# A nanobody meets a Spirochaetales nucleotidyltransferase

The target is a nucleotidyltransferase from Spirochaetales: MAREYVNQRILSAAATKIRARYDSAQIILFGSTARGTDIPGSDIDLCVVIENPSERLLDISRVLRKDLHPILSGPLDLLVYDKNTFEDRSAFPLTMEAEIAEQGVRL

The starting nanobody, numbered sequentially along its chain: QVQLQESGGGLVQAGGSLRLSCAASGTLEGLRTMGWYRQAPGKEREFVAAINRRDDTEYADSVKGRFTISRDNAKNTVYLQMNSLKPEDTAVYYCAVKLRKSSPFSFYEYWGQGTQVTVSS

Structure prediction before any mutation:
């Protein structure tokens, strides 16, 4: 059936594709899939953290969405950060970035 | 190592004010945030307020509009101005700092010994 959208092989393929462009990227699965509470039709929530990006983050997001589209056949929620911004925000305990850092699954 | 010295706690009547101070010293390279947590008897420690080196702040909903976090020019001392105090603000208040680790997305956390704030009705 349609359970392949969240299996480990698909997630590993997505991580490999991202690292082909940004070899040191930190990739964090978050949201319902990371907590094990996802249902069919749930978004796949990925956070990509890049040290010293040379491109605008919006442009990186567009390129990665294009690369990931053929791999992830369901909805994708993609967040892209530079490392310093992500760490600054995750140091505050009530932010989404802190939740991602604490409860996300690193790929 | 980091040392934290808290001051300013005490007993105050409801509606009153207190100002807490926390001075940090030691190896502060990589400091991300300084802030305050509190723990009432029989309850879990809860976040109150934090500030970073860019003066961005975060407050727990229960204290917004009543408490103000700030830091001095040296940027190694943090203050918590507590106004319109209520009995439910009674707790031990802990200063905490987060410093960058070499590991990504994790921090060293350092805590003070705490200072008692008691708000009488």
């Amino acid at each position: 059936m349609a359970r392949e959208y969240v299996n480990q092989r698909i997630l590993s393929a997505a991580a490999t594709k991202i690292r082909a462009r940004y070899d040191s990227a930190q990739i964090i699965l978050f949201g319902s899939t990371a907590r094990g509470t996802d249902i069919p039709g749930s978004d796949i929530d990925l956070c990509v953290v890049i040290e010293n990006p040379s491109e605008r983050l919006l442009d990186i997001s567009r390129v990665l969405r294009k690369d990931l589209h053929p791999i992830l056949s369901g909805p994708l929620d993609l967040l892209v950060y530079d490392k310093n911004t992500f760490e600054d925000r995750s140091a505050f305990p009530l932010t989404m970035e802190a939740e991602i850092a604490e409860q996300g699954v690193r790929l | 190592q980091v040392q934290l010295q808290e001051s300013g706690g005490g007993l105050v009547q409801a509606g009153g004010s207190l100002r807490l101070s926390c001075a940090a010293s030691g190896t502060l390279e990589g400091l991300r945030t300084m802030g305050w947590y509190r723990q009432a008897p029989g309850k879990e420690r809860e976040f109150v307020a934090a500030i970073n080196r860019r003066d961005d702040t975060e407050y727990a909903d229960s204290v917004k509009g009543r408490f103000t976090i700030s830091r001095d020019n040296a940027k190694n001392t943090v203050y918590l101005q507590m106004n319109s105090l209520k009995p439910e603000d009674t707790a031990v208040y802990y200063c905490a700092v987060k410093l960058r680790k070499s590991s990504p997305f994790s921090f060293y956390e350092y805590w003070g010994q705490g200072t008692q704030v008691t708000v009488s009705s």

Every structure and outcome here is a computer prediction, and none has been checked by experiment.

## The target's helix and adjoining loop

True or false: mutating the nanobody's Tyr59 to Leu and Phe107 to Ile is predicted to favor binding. False; it strongly disfavors it. Tyr59 only grazes the target's Leu94, while Phe107 rests against its Ser90 and Ala91. The candidate has no reliable binding position, so its contacts cannot be compared.

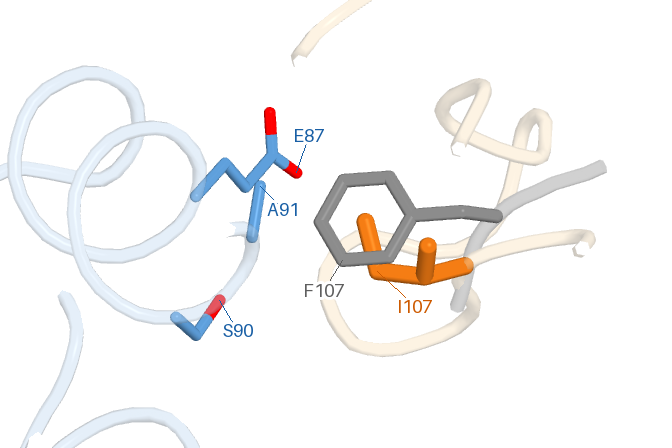
Phe107 to Ile beside target Glu87, Ser90 and Ala91, with the old side chain gray, the new one orange and target residues blue. Here and below, any dashes link polar atoms that lie close in one sampled model; some don't hold up in repeat predictions, and the text doesn't count them.

With Arg32 to Gln, Glu58 to Asp and Phe107 to Tyr, is the nanobody predicted to be less sticky? Yes, much less, and it cannot be placed confidently. In CDR1, Arg32 forms salt bridges with the target's Glu87 and Asp88, which neutral Gln cannot. In CDR2, Glu58 lies against target Phe92 and Leu94 and hydrogen-bonds to the Leu94 backbone, possibly beyond Asp's reach.

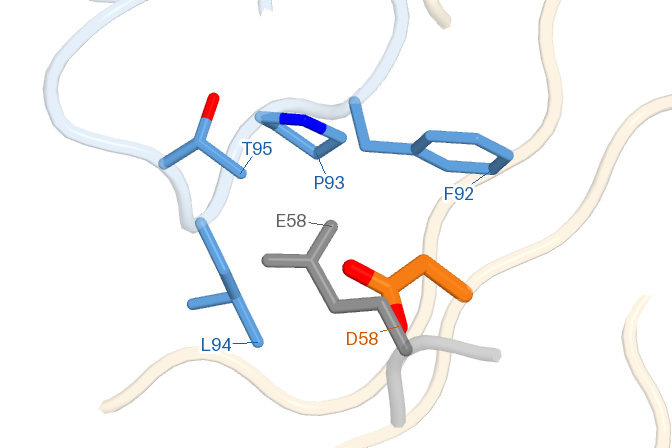
Glu58 to Asp near target Phe92, Pro93, Leu94 and Thr95.

## CDR1 and CDR3

Are Gly30 to Asn, Leu31 to Phe and Ser103 to Asp bad news for predicted binding? No, very good news. Positions 30 and 31 make no lasting contact before or after, but Asp103 in CDR3 adds a salt bridge to the target's Arg106. The nanobody's Thr33 also gains a hydrogen bond to the target's Ala91 backbone. The bridge is a plausible cause, though it is not tested alone. All three mutations enter the parent sequence.

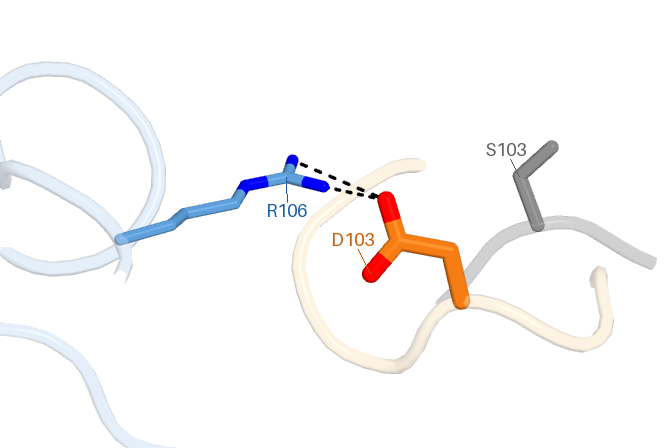
Ser103 to Asp beside target Arg106.

True or false: Arg32 to Tyr, Arg100 to Gly and Phe107 to Trp should improve on this parent sequence. False; predicted binding falls sharply. Tyr32 hydrogen-bonds to the target's Glu87 and Trp107 keeps the Phe contacts, but Gly100 makes no steady contact. Both arginines' salt bridges to Glu87 disappear, and a new one from the nanobody's Arg53 to target Asp88 apparently cannot compensate.

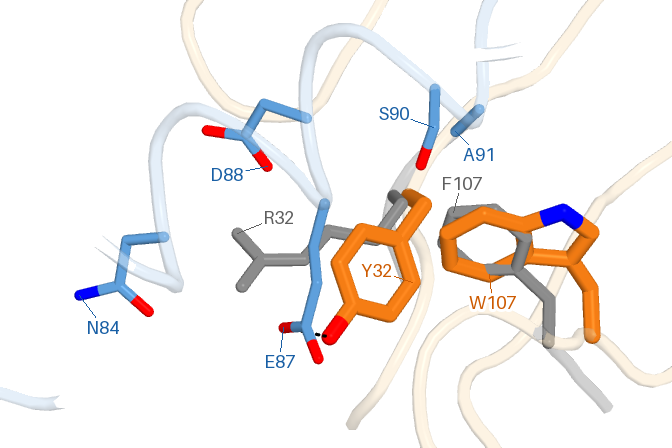
Arg32 to Tyr and Phe107 to Trp near target Asn84, Glu87, Asp88, Ser90 and Ala91.

Do Pro104 to Phe and Ser106 to Arg make the modelled nanobody less sticky? Yes. Pro104 nestles against the target's Gln26, Val49 and Lys83, whereas Phe keeps only Gln26 and adds target Arg106. The nanobody's new Arg finds no partner, and its Ser102 loses a backbone hydrogen bond to target Lys83. Proline's rigid ring may help shape CDR3.

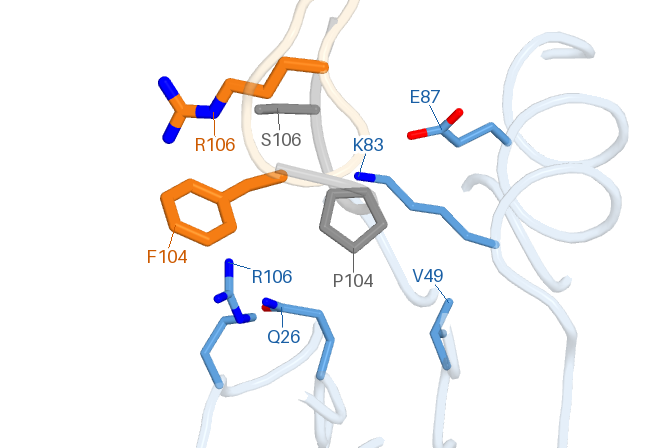
Pro104 to Phe and Ser106 to Arg near target Gln26, Val49, Lys83 and Arg106.

## Around the target's Phe92

Do Thr33 to Arg and Glu58 to Asp spell trouble for predicted binding? Yes, serious trouble, with no dependable complex emerging. Thr33 fits against the target's Ala91 and Phe92, where a long Arg may lack room. Shortening Glu58 could contribute too.

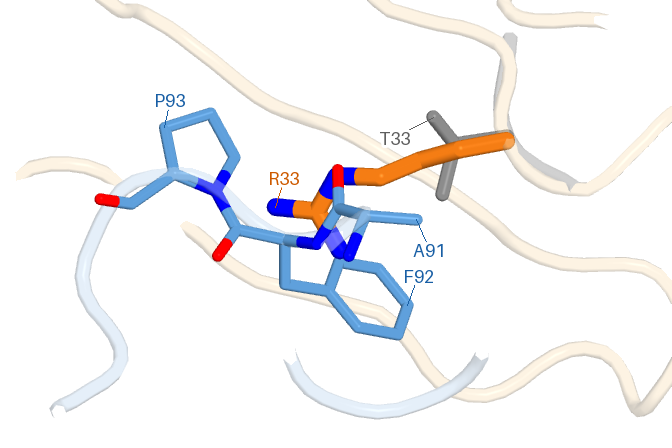
Thr33 to Arg, laid onto the earlier design's pose, near target Ala91, Phe92 and Pro93.

True or false: Asn52 to Met and Glu58 to Tyr are expected to favor binding. False; they heavily disfavor it, leaving the nanobody's placement uncertain. Both original CDR2 residues touch the target's Phe92. Greasier neighbors might seem to suit that ring, but their bulk may disrupt the fit and the bond to its Leu94 backbone.

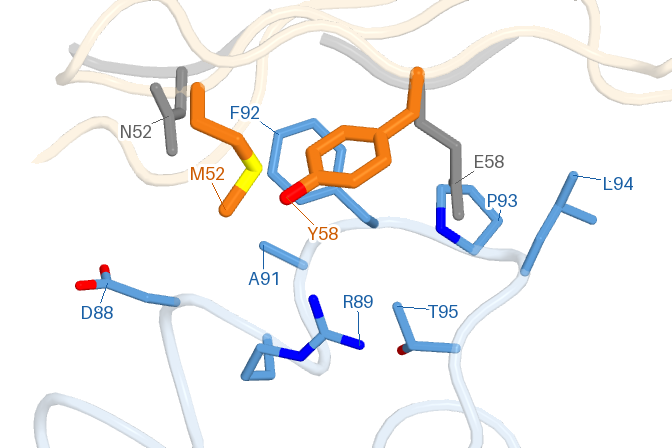
Asn52 to Met and Glu58 to Tyr, laid onto the earlier design's pose, near target Phe92, Pro93 and Leu94.

Would Glu58 to Pro and Asp103 to Gly loosen the predicted grip? Yes, greatly, and no convincing arrangement is found. Pro cannot offer the side-chain hydrogen bond to the target's Leu94, nor Gly the salt bridge to its Arg106.

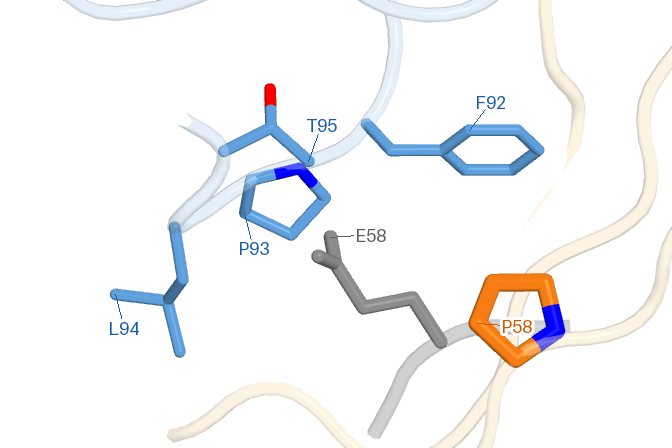
Glu58 to Pro near target Phe92, Pro93, Leu94 and Thr95.

## Facing the target's Lys83 and Glu87

Is combining Arg100 to Tyr, Ser102 to Asp and Asp103 to Glu bad for computed binding? Yes, very. These CDR3 positions lose their respective links to the target's Glu87, Lys83 and Arg106. Glu103 keeps the negative charge without keeping the bridge, suggesting that length or loop shape matters too.

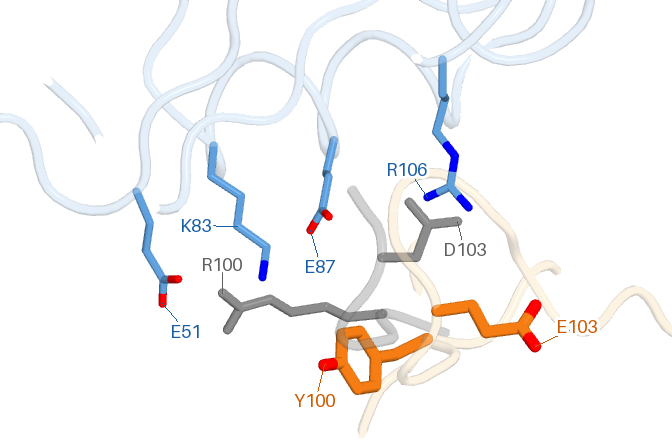
Arg100 to Tyr and Asp103 to Glu near target Glu51, Lys83, Glu87 and Arg106.

True or false: Asp56 to Leu, Arg100 to Glu and Ser102 to Trp should help binding. False; the prediction is far poorer, with no trustworthy placement. Asp56 normally touches the target's Phe92. Glu100 could relieve Arg's repulsion from target Lys83, but would put an acid beside target Glu87, while Trp102 adds considerable bulk.

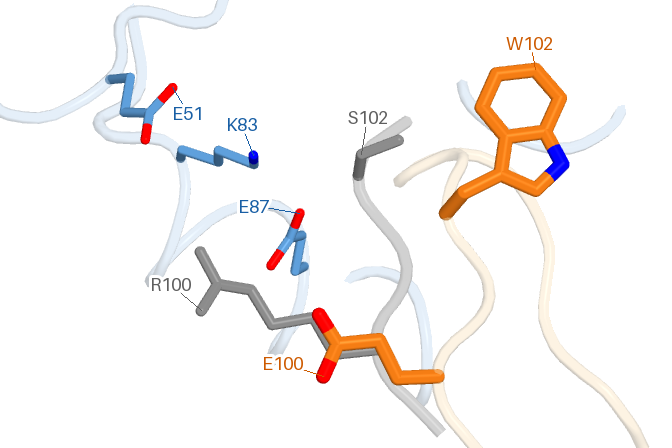
Arg100 to Glu and Ser102 to Trp near target Glu51, Lys83 and Glu87.

With Arg32 to Lys, Arg100 to Lys and Asp103 to Glu, does predicted stickiness drop? Yes, although every charge is preserved. Both lysines keep their salt bridges, but position 32 loses a hydrogen bond to the target's Asn84, and Glu103 again misses its Arg106. The hydrogen bonds from nanobody Thr33 and Ser102 also vanish.

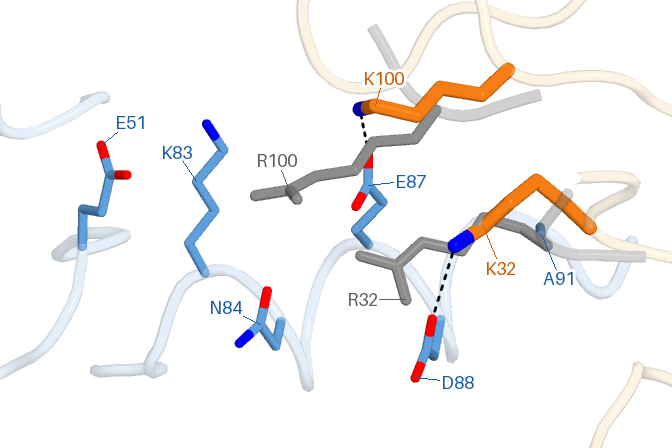
Arg32 to Lys and Arg100 to Lys near target Lys83, Asn84, Glu87 and Asp88.

## Position 58 and the CDR3 phenylalanines

Are Glu58 to Lys and Phe107 to Asn bad news in the model? Yes, very bad for predicted binding, and the complex is unresolved. Lys reverses the charge beside the target's Leu94 backbone, while small, polar Asn probably cannot cover its Glu87, Ser90 and Ala91 as Phe does.

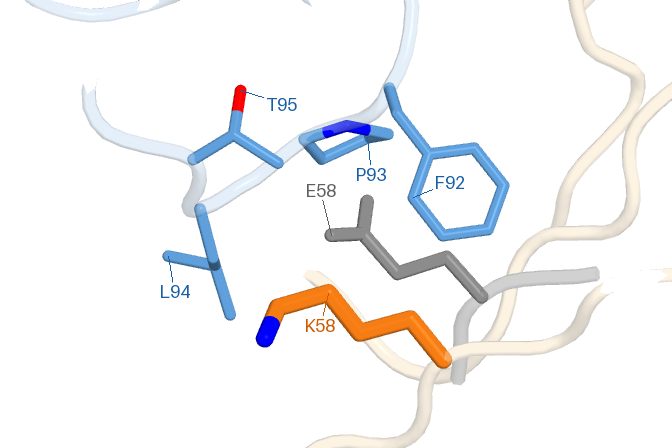
Glu58 to Lys near target Phe92, Pro93, Leu94 and Thr95.

True or false: Glu58 to Tyr and Phe105 to Trp are predicted to favor binding. False, by a wide margin; the nanobody has no credible position. Phe105 occupies a largely hydrophobic pocket that includes the target's Ile28, Val49, Phe86 and Ala101. Trp may be too big, but Tyr58 has already appeared in an equally poor candidate.

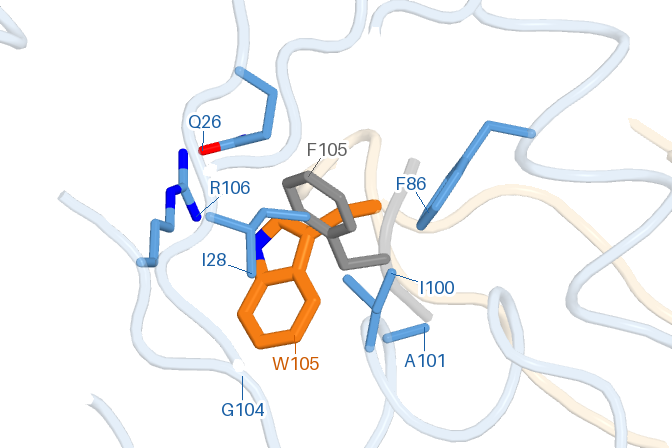
Phe105 to Trp among target Gln26, Ile28, Phe86, Ala101 and Arg106.

Do Glu58 to Phe, Lys98 to Gln and Phe107 to Trp reduce expected stickiness? Yes, drastically, again without a reliable complex. Lys98 in CDR3 hydrogen-bonds to the target's Ala91 backbone, which shorter Gln might miss. Trp107 has fitted before, so suspicion leans toward the other two mutations.

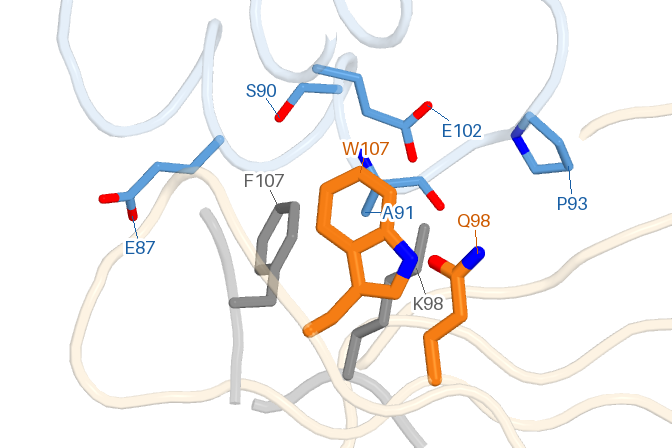
Lys98 to Gln and Phe107 to Trp near target Glu87, Ser90, Ala91 and Pro93.

## The charged rim and the CDR3 tip

Are Arg32 to Lys and Arg54 to Lys bad news for predicted binding? No, good news: it rises. Lys32 keeps Arg's links to the target's Asn84, Glu87 and Asp88, while Lys54 in CDR2 gives up a salt bridge and merely brushes that Asp88. The contacts do not explain the gain. Both mutations join the parent sequence.

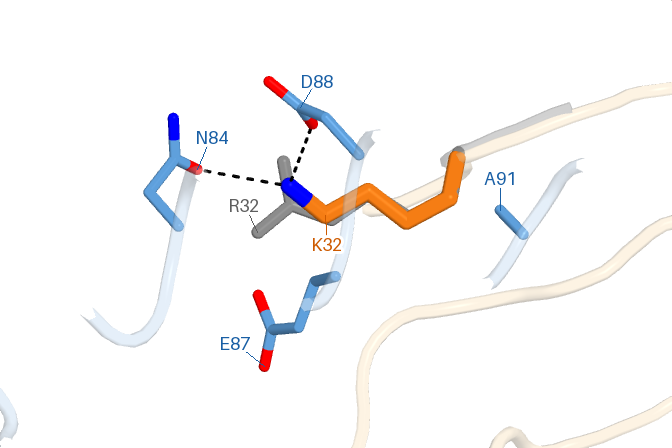
Arg32 to Lys beside target Asn84, Glu87, Asp88 and Ala91.

True or false: Asp103 to Ser and Ser106 to Arg should strengthen binding over the updated parent sequence. False; it is predicted to weaken. Ser103 loses the bridge to the target's Arg106, and the nanobody's new Arg sits close to that same residue. Attraction seems to give way to repulsion.

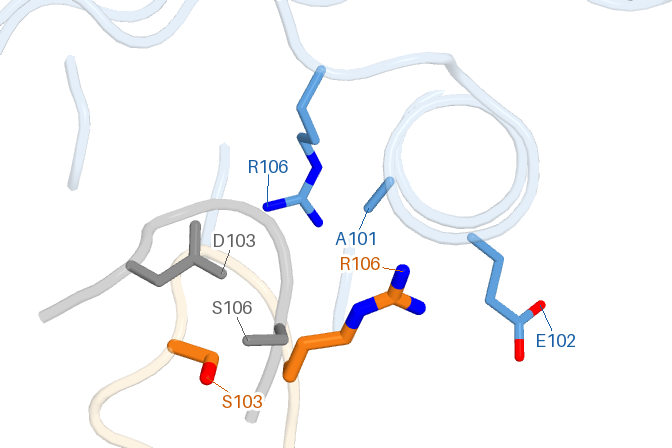
Asp103 to Ser and Ser106 to Arg near target Ala101, Glu102 and Arg106.

With Asp56 to Met, Thr57 to Phe and Pro104 to Gln, is the modelled nanobody less sticky? Yes, far less. Met56 still touches the target's Phe92, and position 57 still just skims it. Gln104 loses all of proline's contacts, while nanobody Lys32 and Thr33 lose hydrogen bonds, suggesting a wider shift.

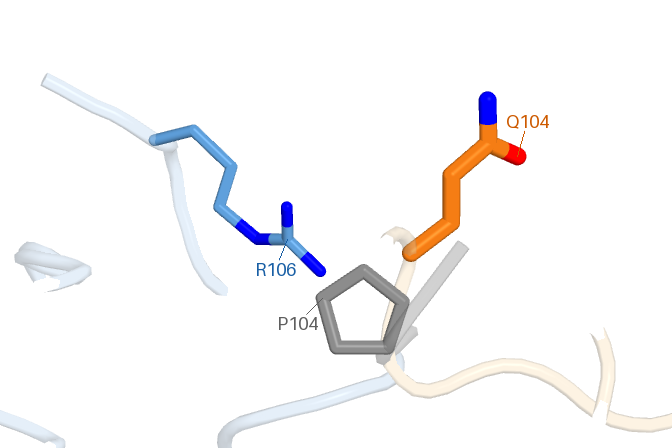
Pro104 to Gln near target Arg106, with the old binder laid onto the new pose.

Do Arg100 to Lys and Ser102 to Glu hurt predicted binding? No, it stays about level, and the parent sequence is kept. Lys100 drifts from the target's Glu87 and Lys83, perhaps shedding attraction and repulsion together. Glu102 retains the bond to target Lys83, which runs through the nanobody's backbone.

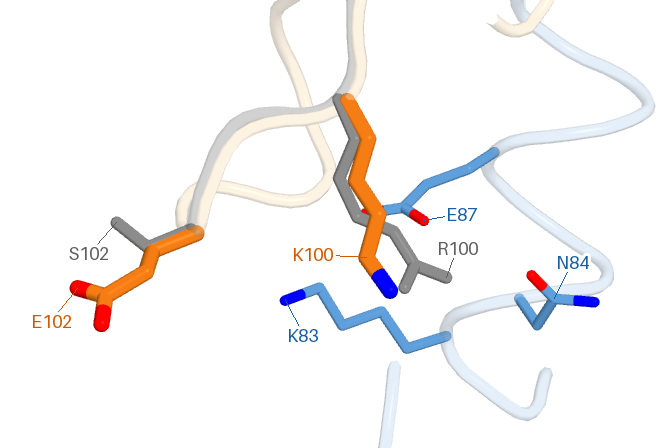
Arg100 to Lys and Ser102 to Glu near target Lys83, Asn84 and Glu87.

True or false: Asn52 to Asp and Phe105 to Leu are expected to favor binding. False; they strongly disfavor it, and no firm placement remains. Asp brings a charge against the target's Phe92, and Leu may underfill the pocket Phe105 occupies. Either could be responsible.

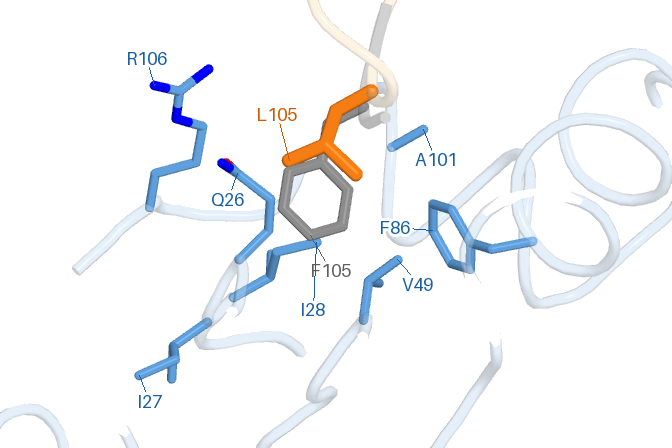
Phe105 to Leu among target Gln26, Ile27, Ile28, Val49, Phe86, Ala101 and Arg106.

## What this target wants

The best design carries Gly30 to Asn, Leu31 to Phe, Arg32 to Lys, Arg54 to Lys and Ser103 to Asp. It is predicted to bind far better than the start, with a moderately confident interface.

Its sequence: QVQLQESGGGLVQAGGSLRLSCAASGTLENFKTMGWYRQAPGKEREFVAAINRKDDTEYADSVKGRFTISRDNAKNTVYLQMNSLKPEDTAVYYCAVKLRKSDPFSFYEYWGQGTQVTVSS

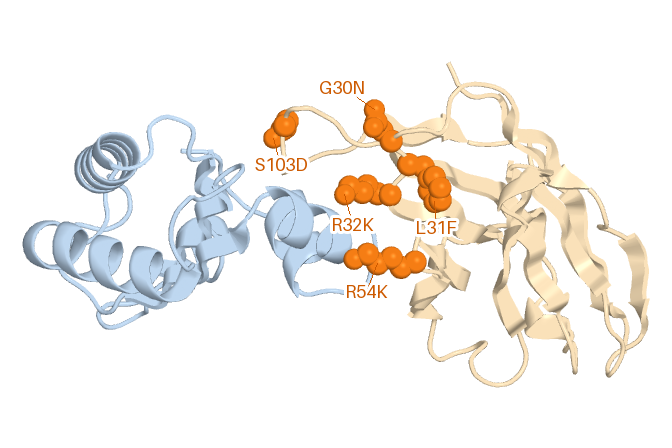
The final complex, with the target pale blue, the nanobody pale orange and side chains that differ from the start as orange spheres.

The predictions favor nanobody Phe105 in the hydrophobic pocket, Pro104 beside it and Phe107 against the target's helix. Around the target's Ala91 to Leu94, they favor keeping Thr33, Phe47, Ala50, Asn52, Asp56, Glu58 and Lys98, which combine close packing with hydrogen bonds to the target backbone. Every candidate replacing Glu58 fares much worse, though always alongside other mutations.

At the rim, the predictions favor complementary charges: Lys32 facing the target's Glu87 and Asp88, Arg or Lys at position 100, and a short acid, Asp103, facing the target's Arg106. They argue against removing those charges, lengthening Asp103, putting Arg at nanobody position 106, or resizing the side chains that fill the pocket and surround the target's Phe92.